# Shaping a minibinder for MSMEG_0570

The target is the MSMEG_0570 family nitrogen starvation response protein.

Target sequence: MPAMSFRIRWPDGQETDCYSPSLVIRDYVAVGGAYPVEVFMHSMRTALEIASERVRQKYGFACSRAMDQLATLEQLATDHADGDASRSADQGEDDGQRPGTVTVLAFGDAY

Starting binder: SEREELIAFIIRQLAEARMYGERDMRRLERAKSERSKARYSSNIESFQANIAEIELPLEEVKQ

Folding the sequences together gives this model.
């Protein structure tokens, strides 16, 4: 069952490497997409629950790594949603640093 | 074999659930806000419930 990684940037410039036990994340966000934190978190809750449910249907238990990933994202959204992203970049080319948005930087290979 | 791969997968899932639960127990001890304490407590309960659900199929496949 293919899993994937993806990388995001929070409004304050912090980057996070994330995990999903399925490719369903690709149905909710796109590389280069910028989403208000609340929209991004709604998508993550939906997508990671779908991915965990696929594990449950196949094996009889939820995916603990997906549960941890969502819990981690909930904490990070609280800690990094208010960001002056200019603190992490001196040039003005950091277009993923708009206040209140999460930017999807990359999808990792499926594995 | 498919059985060996399934057993290895289930063992890995159990190890991960235990690791996350233990990590969040340590985070709970250090938490400063009531919001963080509640979040870590809820996470711990969820991981402990999942551990129990994983242990059942693990016992079945090991026979």
């Amino acid at each position: 069952m293919p899993a994937m990684s993806f990388r995001i940037r929070w409004p304050d410039g912090q980057e996070t490497d994330c995990y999903s036990p399925s490719l369903v994340i690709r149905d909710y966000v796109a590389v280069g997409g910028a989403y208000p934190v609340e929209v991004f978190m709604h998508s993550m809750r939906t997508a990671l629950e779908i991915a965990s449910e696929r594990v449950r249907q196949k094996y009889g238990f939820a995916c603990s790594r997906a549960m941890d990933q969502l819990a981690t994202l909930e904490q990070l959204a609280t800690d990094h949603a208010d960001g002056d992203a200019s603190r992490s970049a001196d040039q003005g080319e950091d277009d993923g640093q708009r206040p209140g948005t999460v930017t999807v930087l990359a999808f990792g290979d499926a594995y | 074999s498919e059985r060996e791969e399934l057993i290895a997968f289930i063992i890995r899932q159990l190890a991960e659930a235990r690791m996350y639960g233990e990590r969040d127990m340590r985070r709970l001890e250090r938490a400063k806000s009531e919001r963080s304490k509640a979040r870590y407590s809820s996470n711990i309960e969820s991981f402990q419930a999942n551990i129990a659900e994983i242990e059942l199929p693990l016992e079945e496949v090991k026979q």

All structures and binding effects described here are computed predictions, not measurements.

## The contacts at target Arg65 and Gln75

The first candidate puts tryptophan in place of the binder's Glu16, which grazes target Arg65, and leucine in place of Arg39, which hydrogen-bonds to target Gln75 and Thr78. Predicted binding remains comparable, so the starting binder stays as the parent sequence, the best design so far. Trp16 rests against Arg65, while Leu39 touches Gln75 without the hydrogen bonds. Either both substitutions matter little, or one offsets the other.

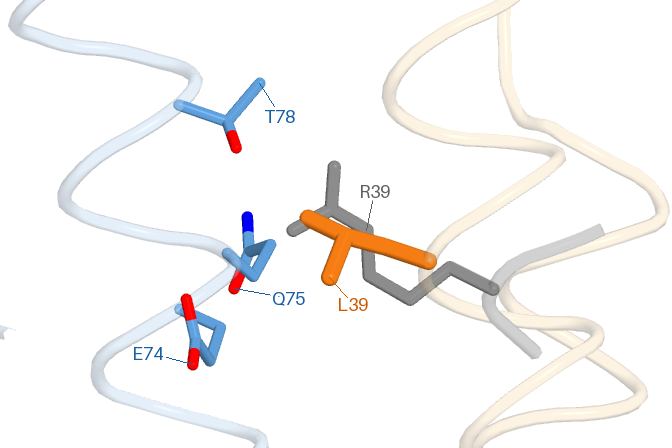
Leucine (orange) in place of Arg39 (gray), with target Glu74, Gln75 and Thr78 in blue. Throughout, dashed lines are the polar contacts of just the one model drawn; a bond that most other predictions lack is treated as absent in the text.

Tyrosine in place of Arg39 changes the partner of Gln75 and Thr78 on its own. This binder is likely looser than the parent sequence. It has no reliable modelled placement on the target, perhaps because a rigid ring fits here less easily than arginine or leucine.

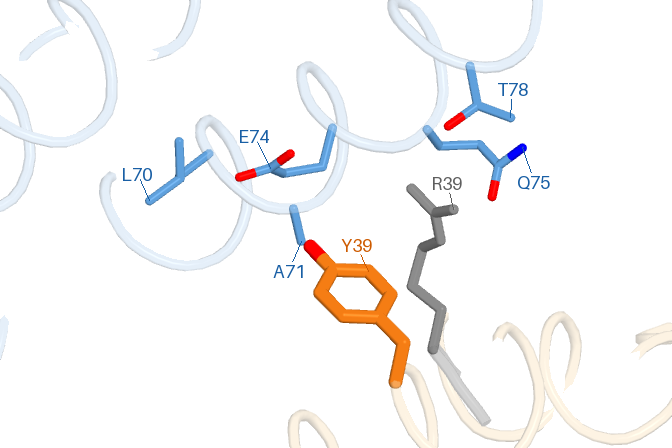
Tyrosine in place of Arg39, near target Glu74, Gln75 and Thr78.

## Beside target Phe61

Alanine in place of Ile54 shortens a side chain that lies against target Phe61. The predicted interface is worse than that of the parent sequence. No clear bound structure emerges, but a methyl group probably covers too little of the aromatic ring.

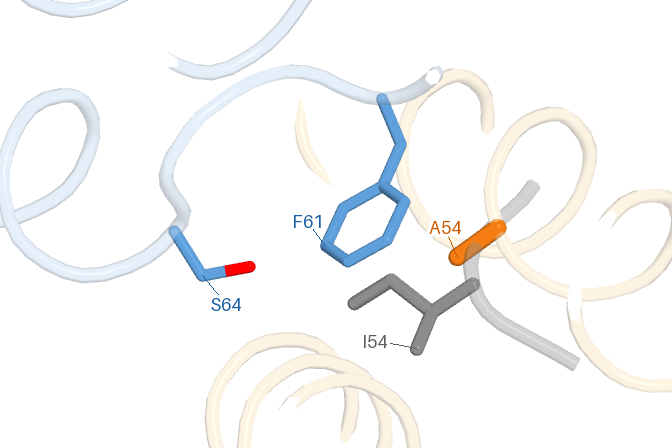
Alanine in place of Ile54, with target Phe61 and Ser64.

Arginine in place of Ile54 brings length and charge to the same Phe61 contact. It is expected to yield a looser binder. The bound geometry is again uncertain, though the two results together suggest that this spot needs nonpolar bulk.

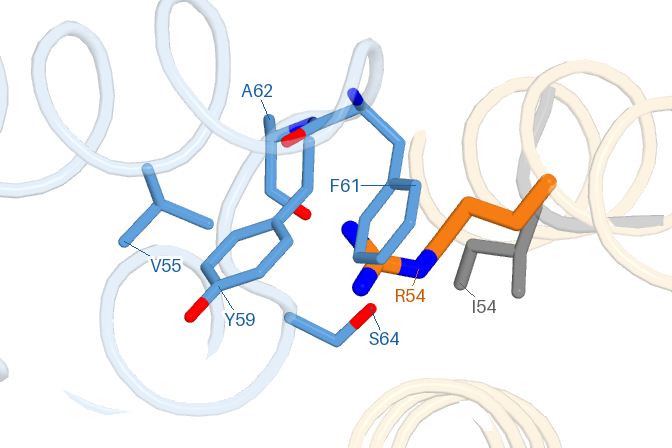
Arginine in place of Ile54, overlaid on the parent's pose near target Tyr59, Phe61 and Ala62.

## Around target Tyr59, Met67 and Asp68

The next candidate has tyrosine in place of both Phe9, which touches target Tyr59 and Phe61, and Phe47, which lies over target Met67 and Asp68. Predicted binding deteriorates sharply, and the new contacts cannot be read with confidence. Each ring gains a hydroxyl that may be costly to bury, but either substitution could be responsible.

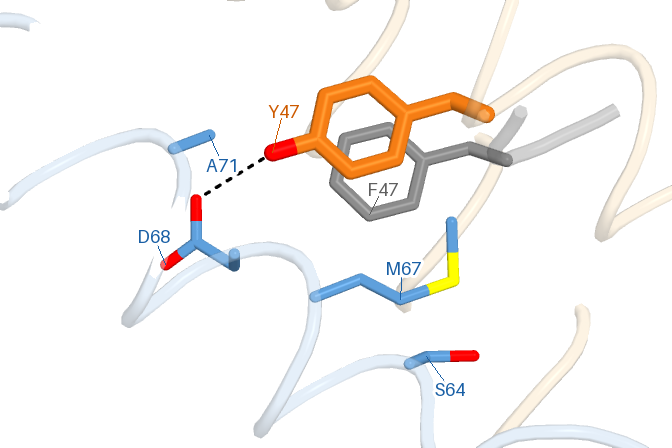
Tyrosine in place of Phe47, with target Ser64, Met67, Asp68 and Ala71.

Tyrosine in place of Arg23 replaces the binder's salt-bridge partner for target Asp68. The result is likely far looser than the parent sequence, with no dependable bound arrangement. A neutral ring cannot balance the aspartate's charge, which suggests that the ion pair is an important anchor.

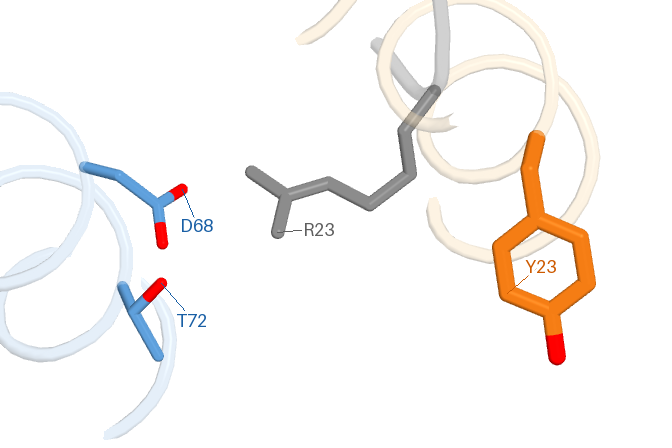
Tyrosine in place of Arg23, overlaid on the parent's pose beside target Asp68 and Thr72.

## The margins of the interface

Alanine goes in place of Gly21, which has no lasting contact with the target, together with glycine in place of Ser46, which brushes target Met67. The computed interface is far better than that of the parent sequence, and both substitutions carry forward.

Ala21 still makes no regular contact and Gly46 still only brushes Met67, although binder Arg39 now also touches target Glu74. These contacts hardly explain so large a change. Alanine may steady the first helix, since it favors helices more than glycine does, or removing the serine side chain may make room near Met67.

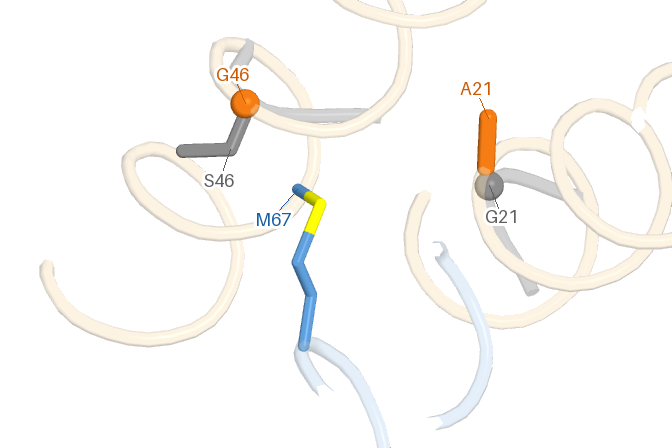
Glycine in place of Ser46 and alanine in place of Gly21, with target Met67.

Valine in place of Ile44 and alanine in place of Leu56 trim two residues of the binder's second helix, neither in steady contact with the target. The pair yields a tighter predicted binder, which becomes the parent sequence. The new residues do not engage the target either, so the contacts leave the gain unexplained.

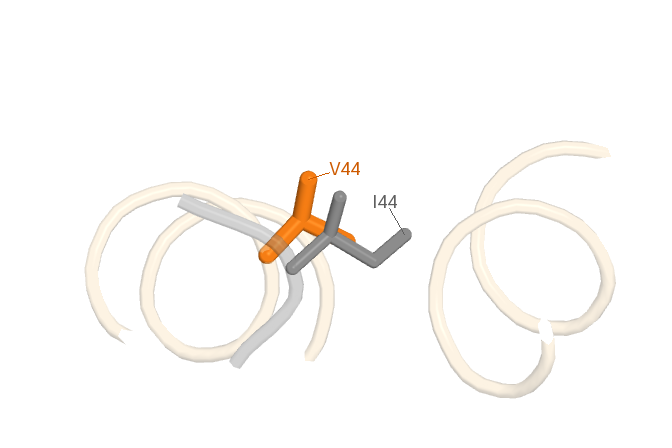
Valine in place of Ile44, with no target residue near enough to show.

## Target Tyr59 and the loop that follows

Arginine in place of Pro57 alters another binder residue that leans on target Phe61. Predicted binding improves greatly, and Arg57 joins the parent sequence.

The arginine keeps the Phe61 contact, lies against target Tyr59 and hydrogen-bonds to that tyrosine's backbone. Elsewhere, binder Glu16 gains a hydrogen bond to target Ser64, while binder Leu6 loses touch with Tyr59. Arginine plausibly suits this spot because its long stem can rest on aromatic rings while its tip reaches a backbone carbonyl at the end of a target helix. Removing proline may also help the binder's own helix.

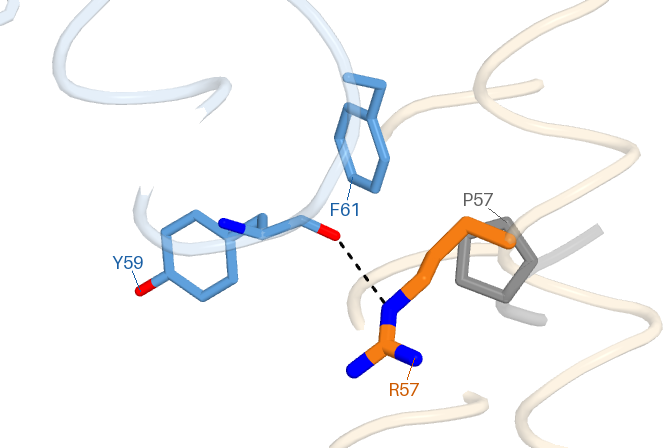
Arginine in place of Pro57, with target Tyr59 and Phe61.

Next comes tyrosine in place of Ile10, another neighbor of Phe61, with leucine in place of Tyr40, which skims target Gln75. This candidate is likely much looser than the parent sequence. Tyr10 still meets Phe61, but Leu40 has no steady partner. Binder Glu53 loses its Phe61 contact and Glu16 its bond to Ser64, while binder Asn50 gains a hydrogen bond to Ser64 and packing against target Ala62. The larger Tyr10 may crowd the loop, though its effect cannot be separated from that of Leu40.

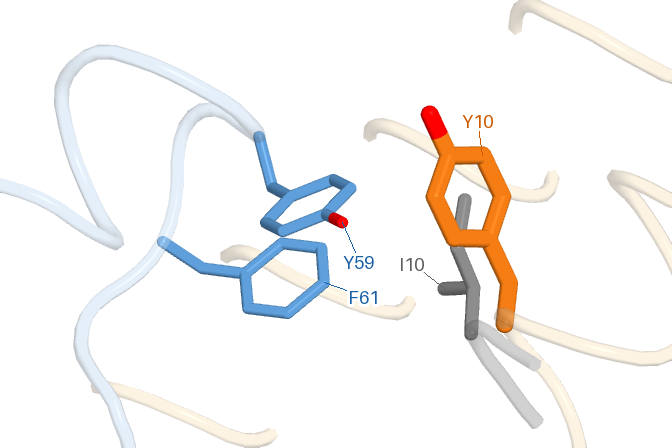
Tyrosine in place of Ile10, with target Tyr59 and Phe61.

## Along the target helix from Ser64 to Gln75

Glutamate goes in place of Tyr20, which spans target Ser64, Arg65 and Asp68, and serine in place of Arg39, which hydrogen-bonds to Gln75. The modelled interface is far worse than that of the parent sequence. The binder sits differently, with Glu20 near the like charge of target Glu38 and Ser39 just reaching target Gln97, Arg98 and Pro99. Losing both original contacts, and bringing an acid toward Asp68, may disfavor the earlier placement.

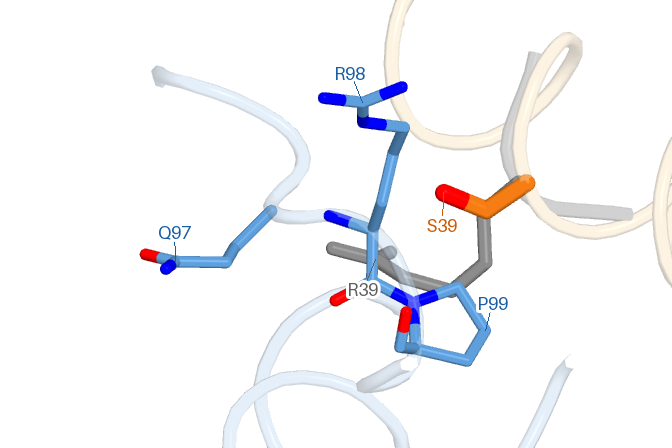
Serine in place of Arg39, with the parent overlaid on the new pose near target Gln97, Arg98 and Pro99.

## From target Tyr59 through Ala62 to Asp68

Phenylalanine in place of Asn50 is paired with tyrosine in place of Ile54. Asn50 hydrogen-bonds to the backbone of target Ala62 and touches Ser64 and Met67, while Ile54 rests on Phe61. The substitutions are predicted to yield a far looser binder, with no well-defined complex. Phenylalanine cannot make the hydrogen bond, and two new rings may overfill the space beside the loop.

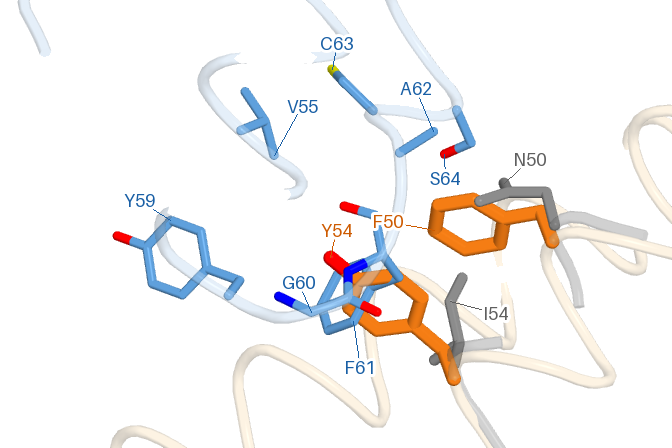
Phenylalanine in place of Asn50 and tyrosine in place of Ile54, overlaid on the parent's pose near target Phe61, Ala62 and Ser64.

Another candidate has phenylalanine in place of Ala17, which lightly touches target Ser64, and tyrosine in place of Phe47, the ring over Met67 and Asp68. Computed binding deteriorates steeply, and the binder's position is uncertain. Both candidates carrying Tyr47 fare badly, which casts suspicion on its hydroxyl without isolating it. Crowding at position 17 could also explain this result.

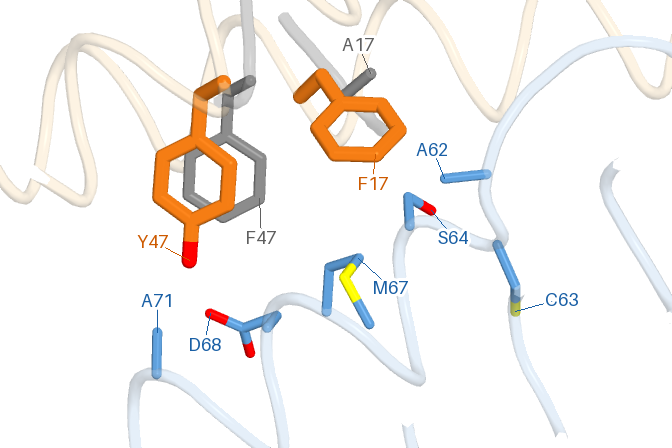
Tyrosine in place of Phe47 and phenylalanine in place of Ala17, with target Ser64, Met67 and Asp68.

Tyrosine in place of Ala17, beside Ser64, comes with leucine in place of Ile54, on Phe61. This binder is likely far looser than the parent sequence and has no trustworthy placement. Leucine is chemically the milder change, so a lack of room at position 17 is plausible. However, position 54 is sensitive on its own and may need isoleucine's particular shape.

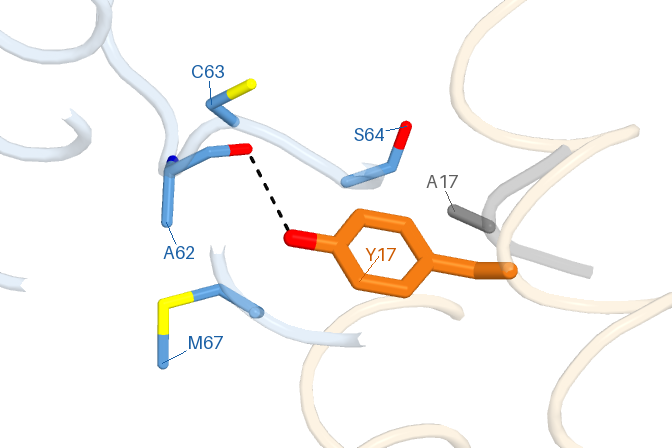
Tyrosine in place of Ala17, with target Ala62, Cys63, Ser64 and Met67.

Phenylalanine in place of Arg57 exchanges the side chain that touches target Tyr59 and Phe61 and bonds to the Tyr59 backbone. The interface is predicted to be worse than that of the parent sequence. Phe57 retains only the Phe61 contact, and binder Glu16 loses its bond to Ser64. An aromatic ring apparently cannot stand in for arginine's reach and hydrogen-bonding tip.

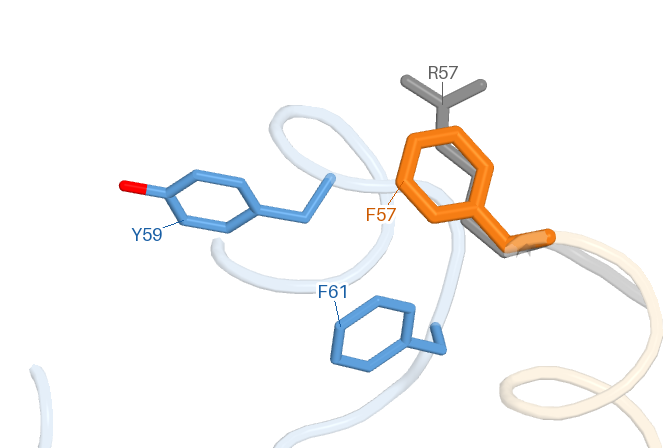
Phenylalanine in place of Arg57, with target Tyr59 and Phe61.

Aspartate in place of Glu16 and phenylalanine in place of Asn50 change the hydrogen-bond partners of target Ser64 and the Ala62 backbone, respectively. Together they are expected to yield a much looser binder. No convincing bound structure is available, but aspartate may be too short to reach Ser64, and phenylalanine offers the backbone no polar group.

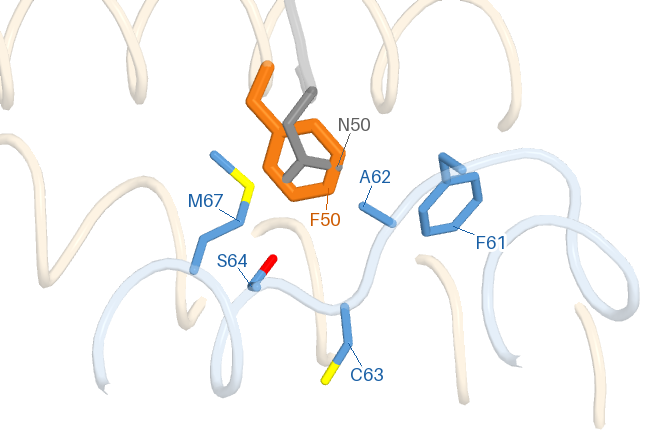
Phenylalanine in place of Asn50, with target Phe61, Ala62, Ser64 and Met67.

## What the target wants from a binder

The best design overall carries Ala21, Val44, Gly46, Ala56 and Arg57. It has a confidently modelled interface and is predicted to bind far better than the starting sequence.

Final binder: SEREELIAFIIRQLAEARMYAERDMRRLERAKSERSKARYSSNVEGFQANIAEIEARLEEVKQ

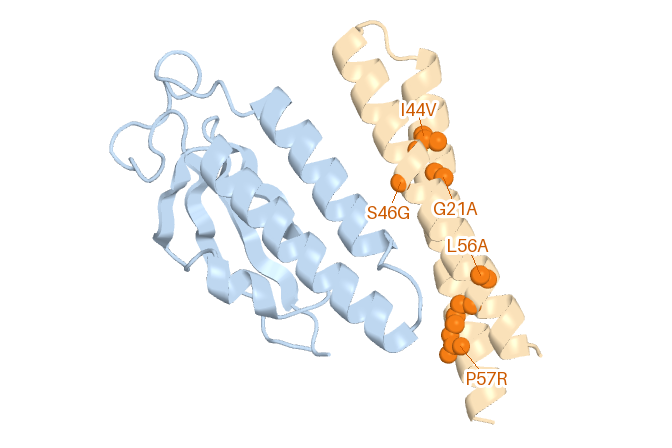
The final complex, with the target pale blue, the binder pale orange and the side chains that differ from the start as orange spheres.

The predictions favor a closely fitted, largely nonpolar surface around target Tyr59 and Phe61, supplied by binder Phe9, Ile10, Gln13 and Ile54. At position 54, isoleucine does better than a small or positively charged side chain. At position 57, arginine outperforms proline and phenylalanine, probably by combining packing with a backbone hydrogen bond. Nearby, the polar binder residues Asn50 and Glu53 bond to the Ala62 backbone, and Glu53 pairs with target Arg56.

Along the adjoining target helix, the predictions favor a positive Arg23 opposite Asp68, with the rings of Tyr20 and Phe47 covering the stretch from Ser64 to Asp68. Binder Glu16 and Arg39 add hydrogen bonds to Ser64 and Gln75, although the starting sequence tolerates tryptophan and leucine there as a pair.

Tyrosine is disfavored at binder positions 23 and 39. New rings at 10, 17 or 50, hydroxyls on Phe9 or Phe47, and an acid at 20 also look risky, though that evidence comes only from paired substitutions. Positions with little or no target contact deserve attention too, since the predictions favor Ala21 with Gly46, and Val44 with Ala56.